# Substitutions in a minibinder designed against a DUF1830 domain-containing protein

The target is a DUF1830 domain-containing protein from Synechococcaceae.

Target sequence: MTTGTCLYRNTSNQIVILRCIGPETFFQEKVVFPFEDWLFRCPPRSRVDIWTHGLTGAEQLDSINAEDLLLPAEVVPPGGG

Starting minibinder sequence: MSSLSREERRAYLREQFERVLEVNREAPPPAGREVQISISAFGLSQTLSGYVENPEDMIELVREAFERLLAQ

Structure prediction before any mutation:
């Protein structure tokens, strides 16, 4: 697992589908509604693929290393682990 | 100006879930694994897990999560 908490923020008016893809068949899909956040942890070296439904169908907006979504340690509550 | 009624929120969610289903049809995730799907809206949430052998299994998992969310 990552040593900290990851954050994704949907800053758009469109629904976003996140896919966290990690080693050893790890897979999570999260539907993030407009202007909402998702706080999560995932295996080391996971990728986060970001999809939306565009005007002509499914569209991949980005592919990010989960490590790049880590919150700074001072933001993560100490008691939360 | 009217706020969203319960019926309007449900119609919005149904529309959004059709878009989610379409993404999963057009770009199916890798099969042959346990998959977790999470959906949160309007202070409600659902998380389901299931083994996905084929794209239809994923569609059914997403649809069930949507139906459970609306049943709340």
């Amino acid at each position: 697992m990552t040593t900290g908490t990851c954050l994704y923020r949907n800053t758009s008016n469109q629904i976003v589908i996140l896919r966290c893809i990690g080693p050893e068949t790890f897979f999570q899909e999260k539907v993030v509604f407009p202007f909402e956040d998702w706080l999560f942890r995932c295996p080391p070296r996971s990728r986060v693929d970001i999809w939306t439904h565009g005007l002509t169908g499914a569209e991949q907006l980005d592919s990010i290393n989960a490590e790049d979504l880590l919150l700074p340690a001072e933001v993560v509550p100490p008691g939360g682990g | 100006m009217s706020s969203l009624s319960r019926e309007e929120r449900r119609a919005y969610l149904r529309e959004q879930f059709e878009r989610v289903l379409e993404v999963n049809r057009e770009a199916p995730p890798p099969a042959g694994r346990e998959v977790q799907i999470s959906i949160s809206a309007f202070g409600l949430s659902q998380t389901l897990s299931g083994y996905v052998e084929n794209p239809e299994d994923m569609i059914e998992l997403v649809r069930e999560a949507f139906e459970r969310l609306l049943a709340q």

Every structure and binding outcome described here is a computational prediction, and none has been measured.

1. With V20L/Q36E, predicted affinity falls relative to the starting design. In the binder's first helix, Leu20 lies against target Ile17 and Val31 as valine did, but binder Val23 loses contact with target Trp51. On the binder's first strand, Glu36 still hydrogen-bonds to target Gln28 and pairs with the backbone of Glu29, but no longer with that of Phe27. Shorter strand pairing or a displaced helix could account for the fall. The starting design remains the baseline.

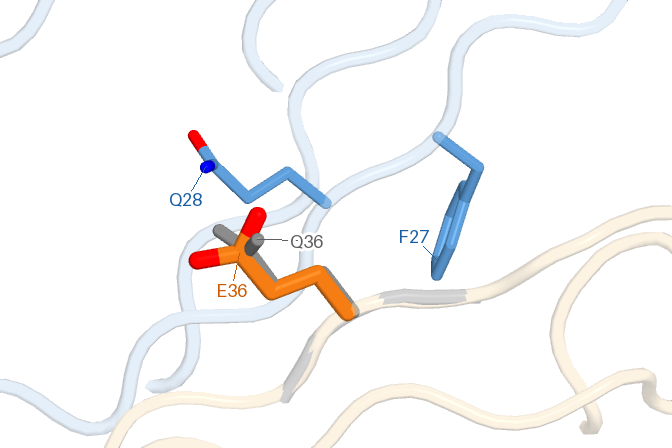
The Q36E substitution beside target Phe27 and Gln28, with the old side chain in gray, the new one in orange and target residues in blue. The close-ups each come from a single predicted structure, whose polar contacts are dashed; the text follows the consensus of the predictions, so the two can differ.

2. I39V/V62L is expected to enhance affinity. On the strand, the smaller Val39 keeps isoleucine's contact with target Val31 but gives up Phe33, while Leu62 in the second helix only grazes target Glu29, as valine did. Binder Ser38 gains contact with target Lys30, whereas binder Gln36 and Ile37 lose packing against target Gln28 and Glu29, respectively. These exchanges do not clearly explain the improvement. Both substitutions enter the baseline.

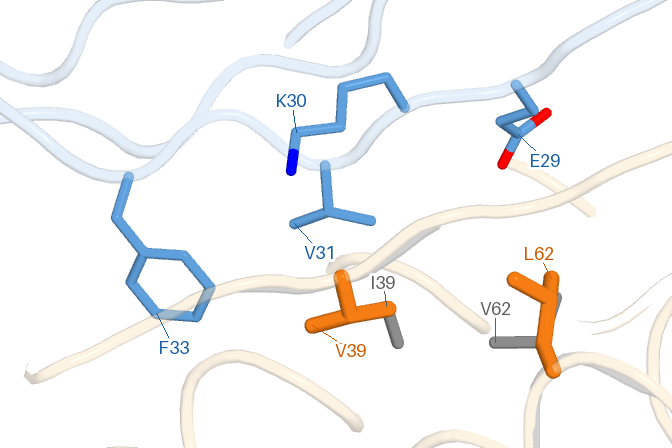
I39V and V62L, shown with target Glu29, Lys30, Val31 and Phe33.

3. Predicted affinity falls sharply with P28W/R33D. In the loop after the binder's first helix, Trp28 makes no more than proline's marginal contact with target Arg19. Asp33, on the strand, keeps arginine's contact with target Thr25 and adds a hydrogen bond to it, while binder Phe17 loses its packing on target Phe33. Removing a rigid proline or reversing a charge may cost more than the new bond provides.

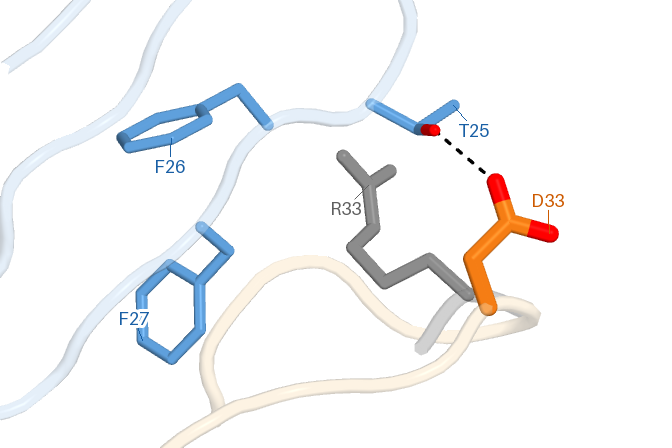
R33D alongside target Thr25, Phe26 and Phe27.

4. The S3E/V20I variant is expected to reduce affinity. Position 3, near the binder's amino terminus, has no stable contact with the target as either residue. Ile20 retains target Ile17 and Val31 and also reaches Ile15, but binder Gln16 and Phe17 both lose their packing on target Phe33. One interpretation is that the extra bulk shifts the helix away from that ring.

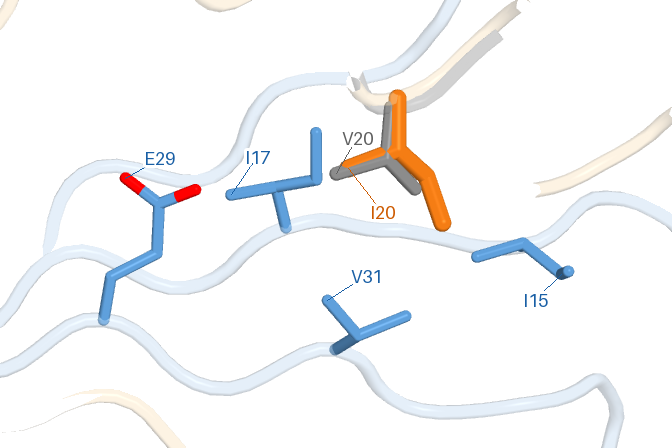
V20I among target Ile15, Ile17, Glu29 and Val31.

5. E22D/R33K lowers predicted affinity, although both substitutions conserve charge. Glu22 in the first helix rests against target His53, which the shorter Asp22 scarcely reaches. Lys33 contacts target Thr25 just as arginine did. Lost reach at position 22 is the visible difference, though the lysine may also contribute.

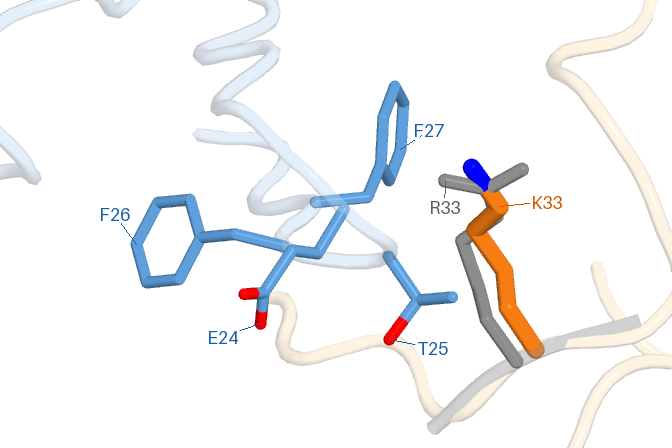
R33K with target Glu24, Thr25, Phe26 and Phe27.

6. For E22L/A41H, predicted affinity falls. Leu22 preserves the contact with target His53, and His41, on the strand, lies against target Phe33 as alanine did. Elsewhere, binder Arg19 moves from target His53 to Ile15, and binder Phe17 loses target Phe33. Binder Val23 gains contact with target Thr52, and binder Gln36 hydrogen-bonds to target Gln28. This mixed rearrangement offers no clear cause.

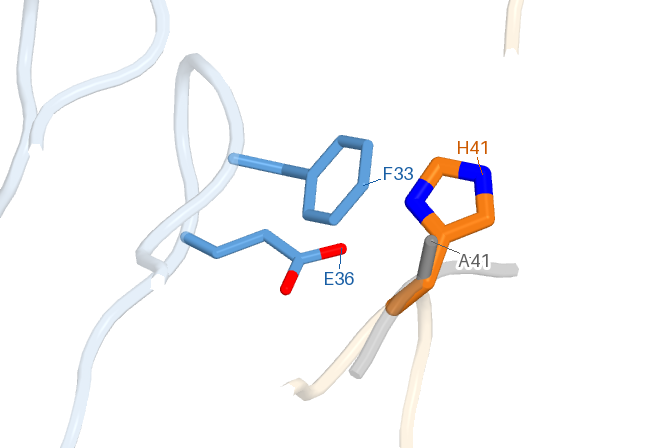
A41H near target Phe33 and Glu36.

7. P29F/R33S is expected to reduce affinity. Pro29 in the binder's loop sits against target Arg19 and Phe27, whereas Phe29 only brushes the arginine, and the short Ser33 hardly reaches target Thr25. The backbone hydrogen bond to target Arg19 passes from binder Ala27 to Pro28, which also meets target Trp51. The loop appears to have shifted, suggesting that Pro29 supplies shape as well as contact surface.

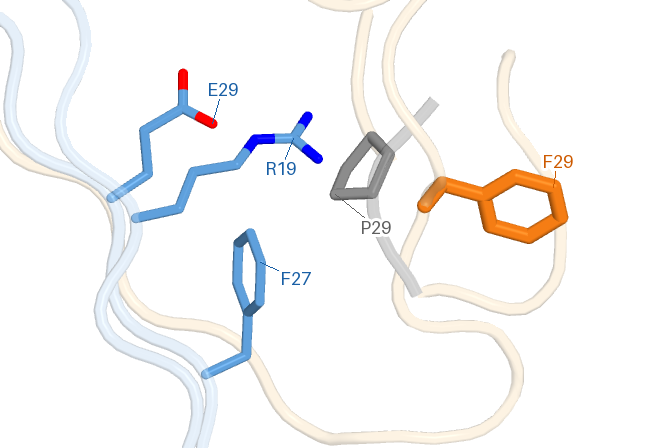
P29F with target Arg19, Phe27 and Glu29.

8. With E26Q/A41K, predicted affinity rises. At the end of the first helix, Gln26 keeps glutamate's packing and hydrogen bond to the backbone of target Ala58, and adds contact with Gly57. Lys41 lies against target Phe33, as alanine did, and forms a salt bridge with target Glu36. Binder Val39 now reaches target Phe33, although binder Phe17 and Ser38 lose their packing on target Phe33 and Lys30, respectively. Lysine plausibly suits this site because its hydrocarbon stem can cover the ring while its charged tip reaches the acid, but its contribution cannot be separated from that of Gln26. Both join I39V/V62L in the baseline.

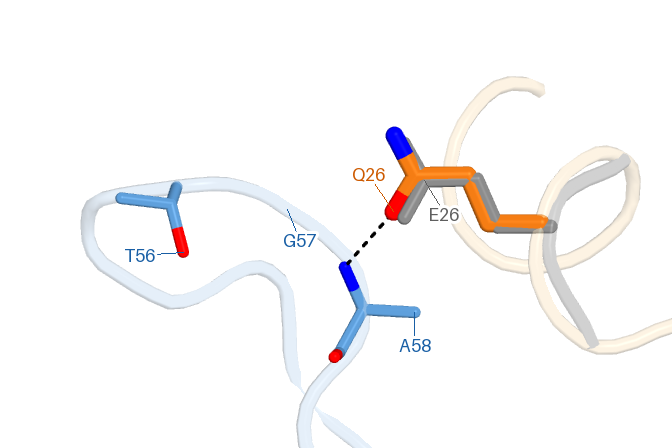
E26Q beside target Thr56, Gly57 and Ala58.

9. Q16F/V35M brings a fall in predicted affinity. Phe16 in the first helix keeps glutamine's contacts with target Ile15 and Phe33 and extends to Pro34. On the strand, Met35 replaces valine against target Phe27. The contacts do not explain the fall, although methionine is more flexible than valine and generally less inclined to form a strand.

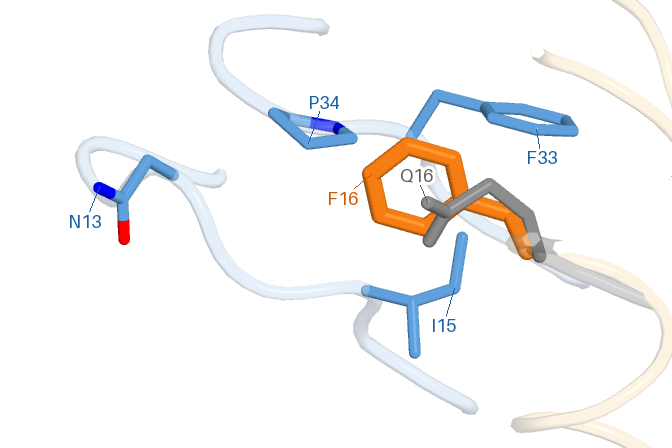
Q16F with target Asn13, Ile15, Phe33 and Pro34.

10. The pair F17A/A27Y is expected to reduce affinity. Phe17 in the first helix only skims target Phe33 in this baseline, and Ala17 has no stable target contact. In the loop, Tyr27 keeps alanine's backbone hydrogen bond to target Arg19 and its packing on Trp51. It also reaches target Ala58, while binder Gln26 loses target Gly57. The tyrosine may crowd its neighbor, or the missing phenylalanine may have supported the binder's own fold.

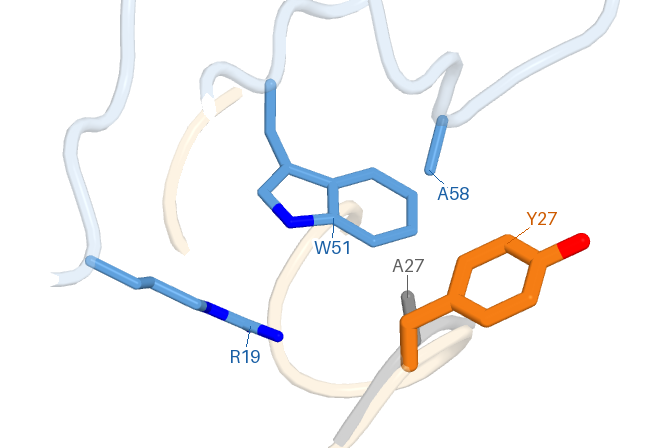
A27Y with target Arg19, Trp51 and Ala58.

11. Predicted affinity falls steeply with V20A/V23A. In the baseline, Val20 covers target Ile17 and Val31, and Val23 fits against target Ile17, Trp51, His53 and Ala58. The alanines make only glancing contacts. New packing of binder Arg19 on target Ile15 and of binder Phe66 on target Val31 does not compensate. The likely cause is that the helix no longer fills this largely hydrophobic surface.

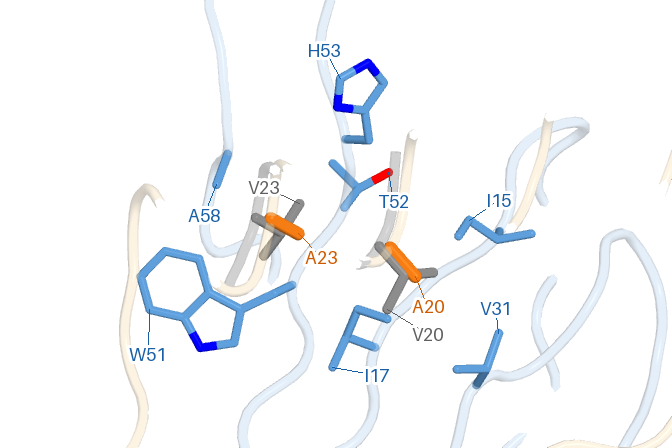
V20A and V23A with target Ile15, Ile17, Val31, Trp51, Thr52, His53 and Ala58.

12. R19N/M58V lowers predicted affinity. Asn19 in the first helix still touches target His53, as arginine did. In the second helix, Met58 reaches target Glu29, but the shorter Val58 makes no stable contact with the target. That lost reach may matter, as may the lower helix propensity of both new residues.

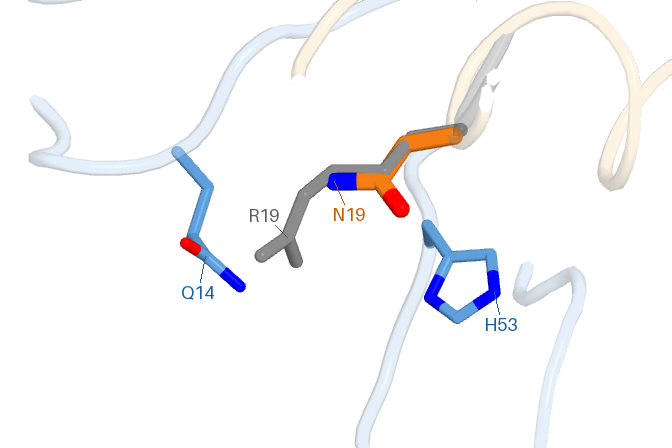
R19N near target Gln14 and His53.

13. V23A/Q36L is expected to reduce affinity greatly. Ala23 retains target His53 but loses valine's packing on Ile17, Trp51 and Ala58. Leu36 preserves the backbone pairing and adds contact with target Phe26, but cannot form glutamine's side-chain hydrogen bond to target Gln28. Binder Tyr12, Gln16 and Gln26 also lose contacts, while binder Arg33 gains a hydrogen bond to the backbone of target Thr25. Both variants containing V23A fare very poorly, which points to Val23 as an anchor, although neither tests it alone.

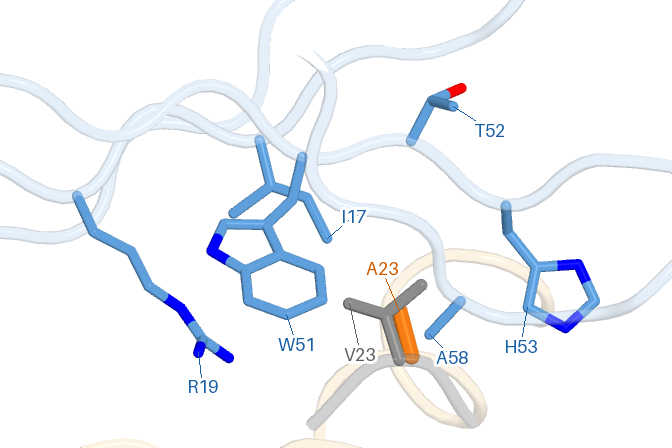
V23A with target Ile17, Arg19, Trp51, Thr52, His53 and Ala58.

14. With V20Y/K41F, predicted affinity falls substantially. Tyr20 keeps valine's contacts and hydrogen-bonds to target Glu29, and binder Glu22 gains a hydrogen bond to target His53. However, binder Val23 loses target Trp51, binder Asn24 loses its bond to target Arg19, and binder Gln36 no longer pairs with target Phe27. This pattern suggests that the tyrosine is too large for its site. Phe41 still lies on target Phe33 but forfeits the salt bridge to target Glu36.

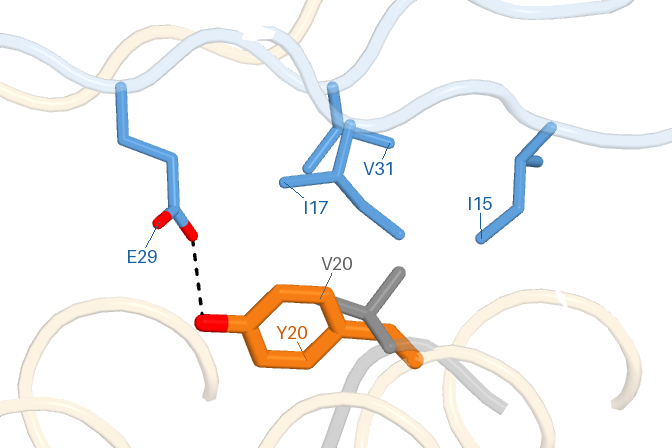
V20Y among target Ile15, Ile17, Glu29 and Val31.

15. A large reduction in affinity is expected from V20K/V35F. Lys20 stays against target Ile17 and Val31 and forms a salt bridge with target Glu29, which loses its contact with binder Met58. Phe35 meets target Phe27 as valine did. Placing a charge beside hydrophobic residues may cost more than the salt bridge returns, although the bulkier Phe35 could share responsibility.

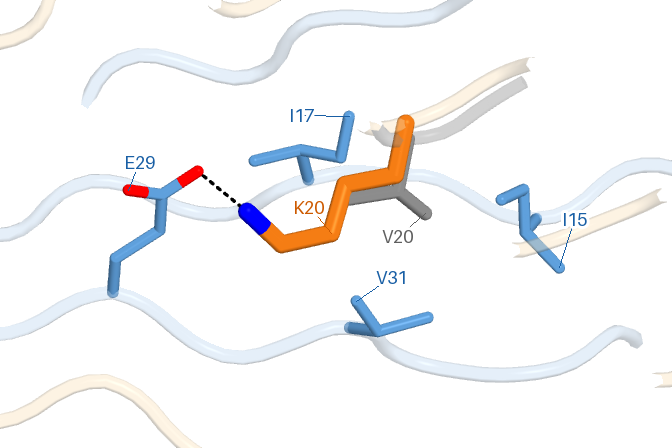
V20K in the setting of target Ile15, Ile17, Glu29 and Val31.

16. N24Q/K41A causes a large fall in predicted affinity. Gln24 in the first helix hydrogen-bonds to target Arg19 and Glu29, as asparagine did. Ala41 keeps contact with target Phe33 but loses the salt bridge to target Glu36. Binder Glu22 gains a hydrogen bond to target His53, and binder Ser38 regains target Lys30. The missing salt bridge is a plausible cause, but the longer glutamine may also hold its partners in a less favorable geometry.

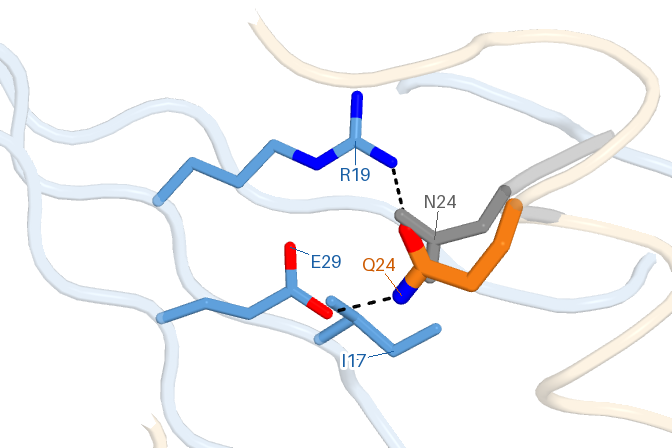
N24Q with target Ile17, Arg19 and Glu29.

The best design overall is variant 8, which carries E26Q/I39V/A41K/V62L. Its interface is modelled with confidence, and its predicted affinity is far higher than that of the starting design.

Final sequence: MSSLSREERRAYLREQFERVLEVNRQAPPPAGREVQISVSKFGLSQTLSGYVENPEDMIELLREAFERLLAQ

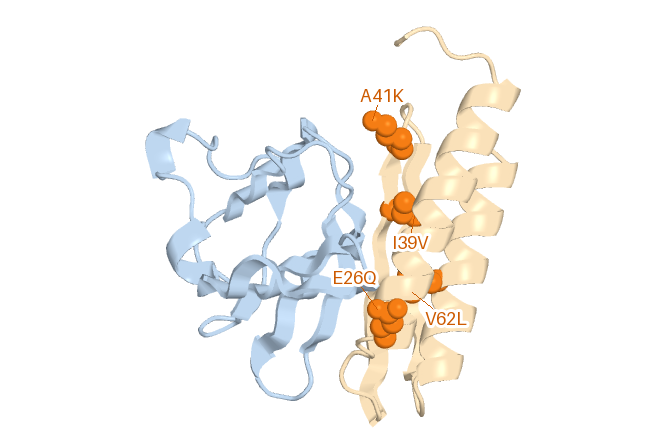
The whole final complex, with the target in pale blue, the binder in pale orange and side chains that differ from the start as orange spheres.

Because substitutions were made in pairs, preferences at single positions remain inferences. The predictions favor a binder that lays a helix over the target's hydrophobic strand surface and pairs its own strand with the backbone of target Phe27, Glu29 and Val31, here through Gln36 and Ser38. On the helix, they favor compact, branched hydrophobic side chains: Val20 against target Ile17 and Val31, and Val23 against target Ile17, Trp51, His53 and Ala58. Every variant that changes either valine has lower predicted affinity.

Around this center, the predictions favor polar side chains of suitable length. Binder Asn24 bonds to target Arg19 and Glu29, Gln26 to the backbone of target Ala58, and Gln36 to target Gln28, while binder Arg19 and Glu22 reach target His53. Binder Pro29, Pro30, Arg33 and Val35 cover target Phe27, and binder Met58 reaches target Glu29. Target Phe33 is met by binder Tyr12, Leu13, Gln16, Val39 and Lys41. A long, positively charged side chain appears to suit position 41, where it can also pair with target Glu36.

The predictions argue against shrinking either helix valine, adding bulk or charge at position 20, replacing the loop prolines with aromatic residues, and removing the lysine at position 41. They also give little support to enlarging a side chain merely to gain a contact, since such gains often come with losses elsewhere in the interface.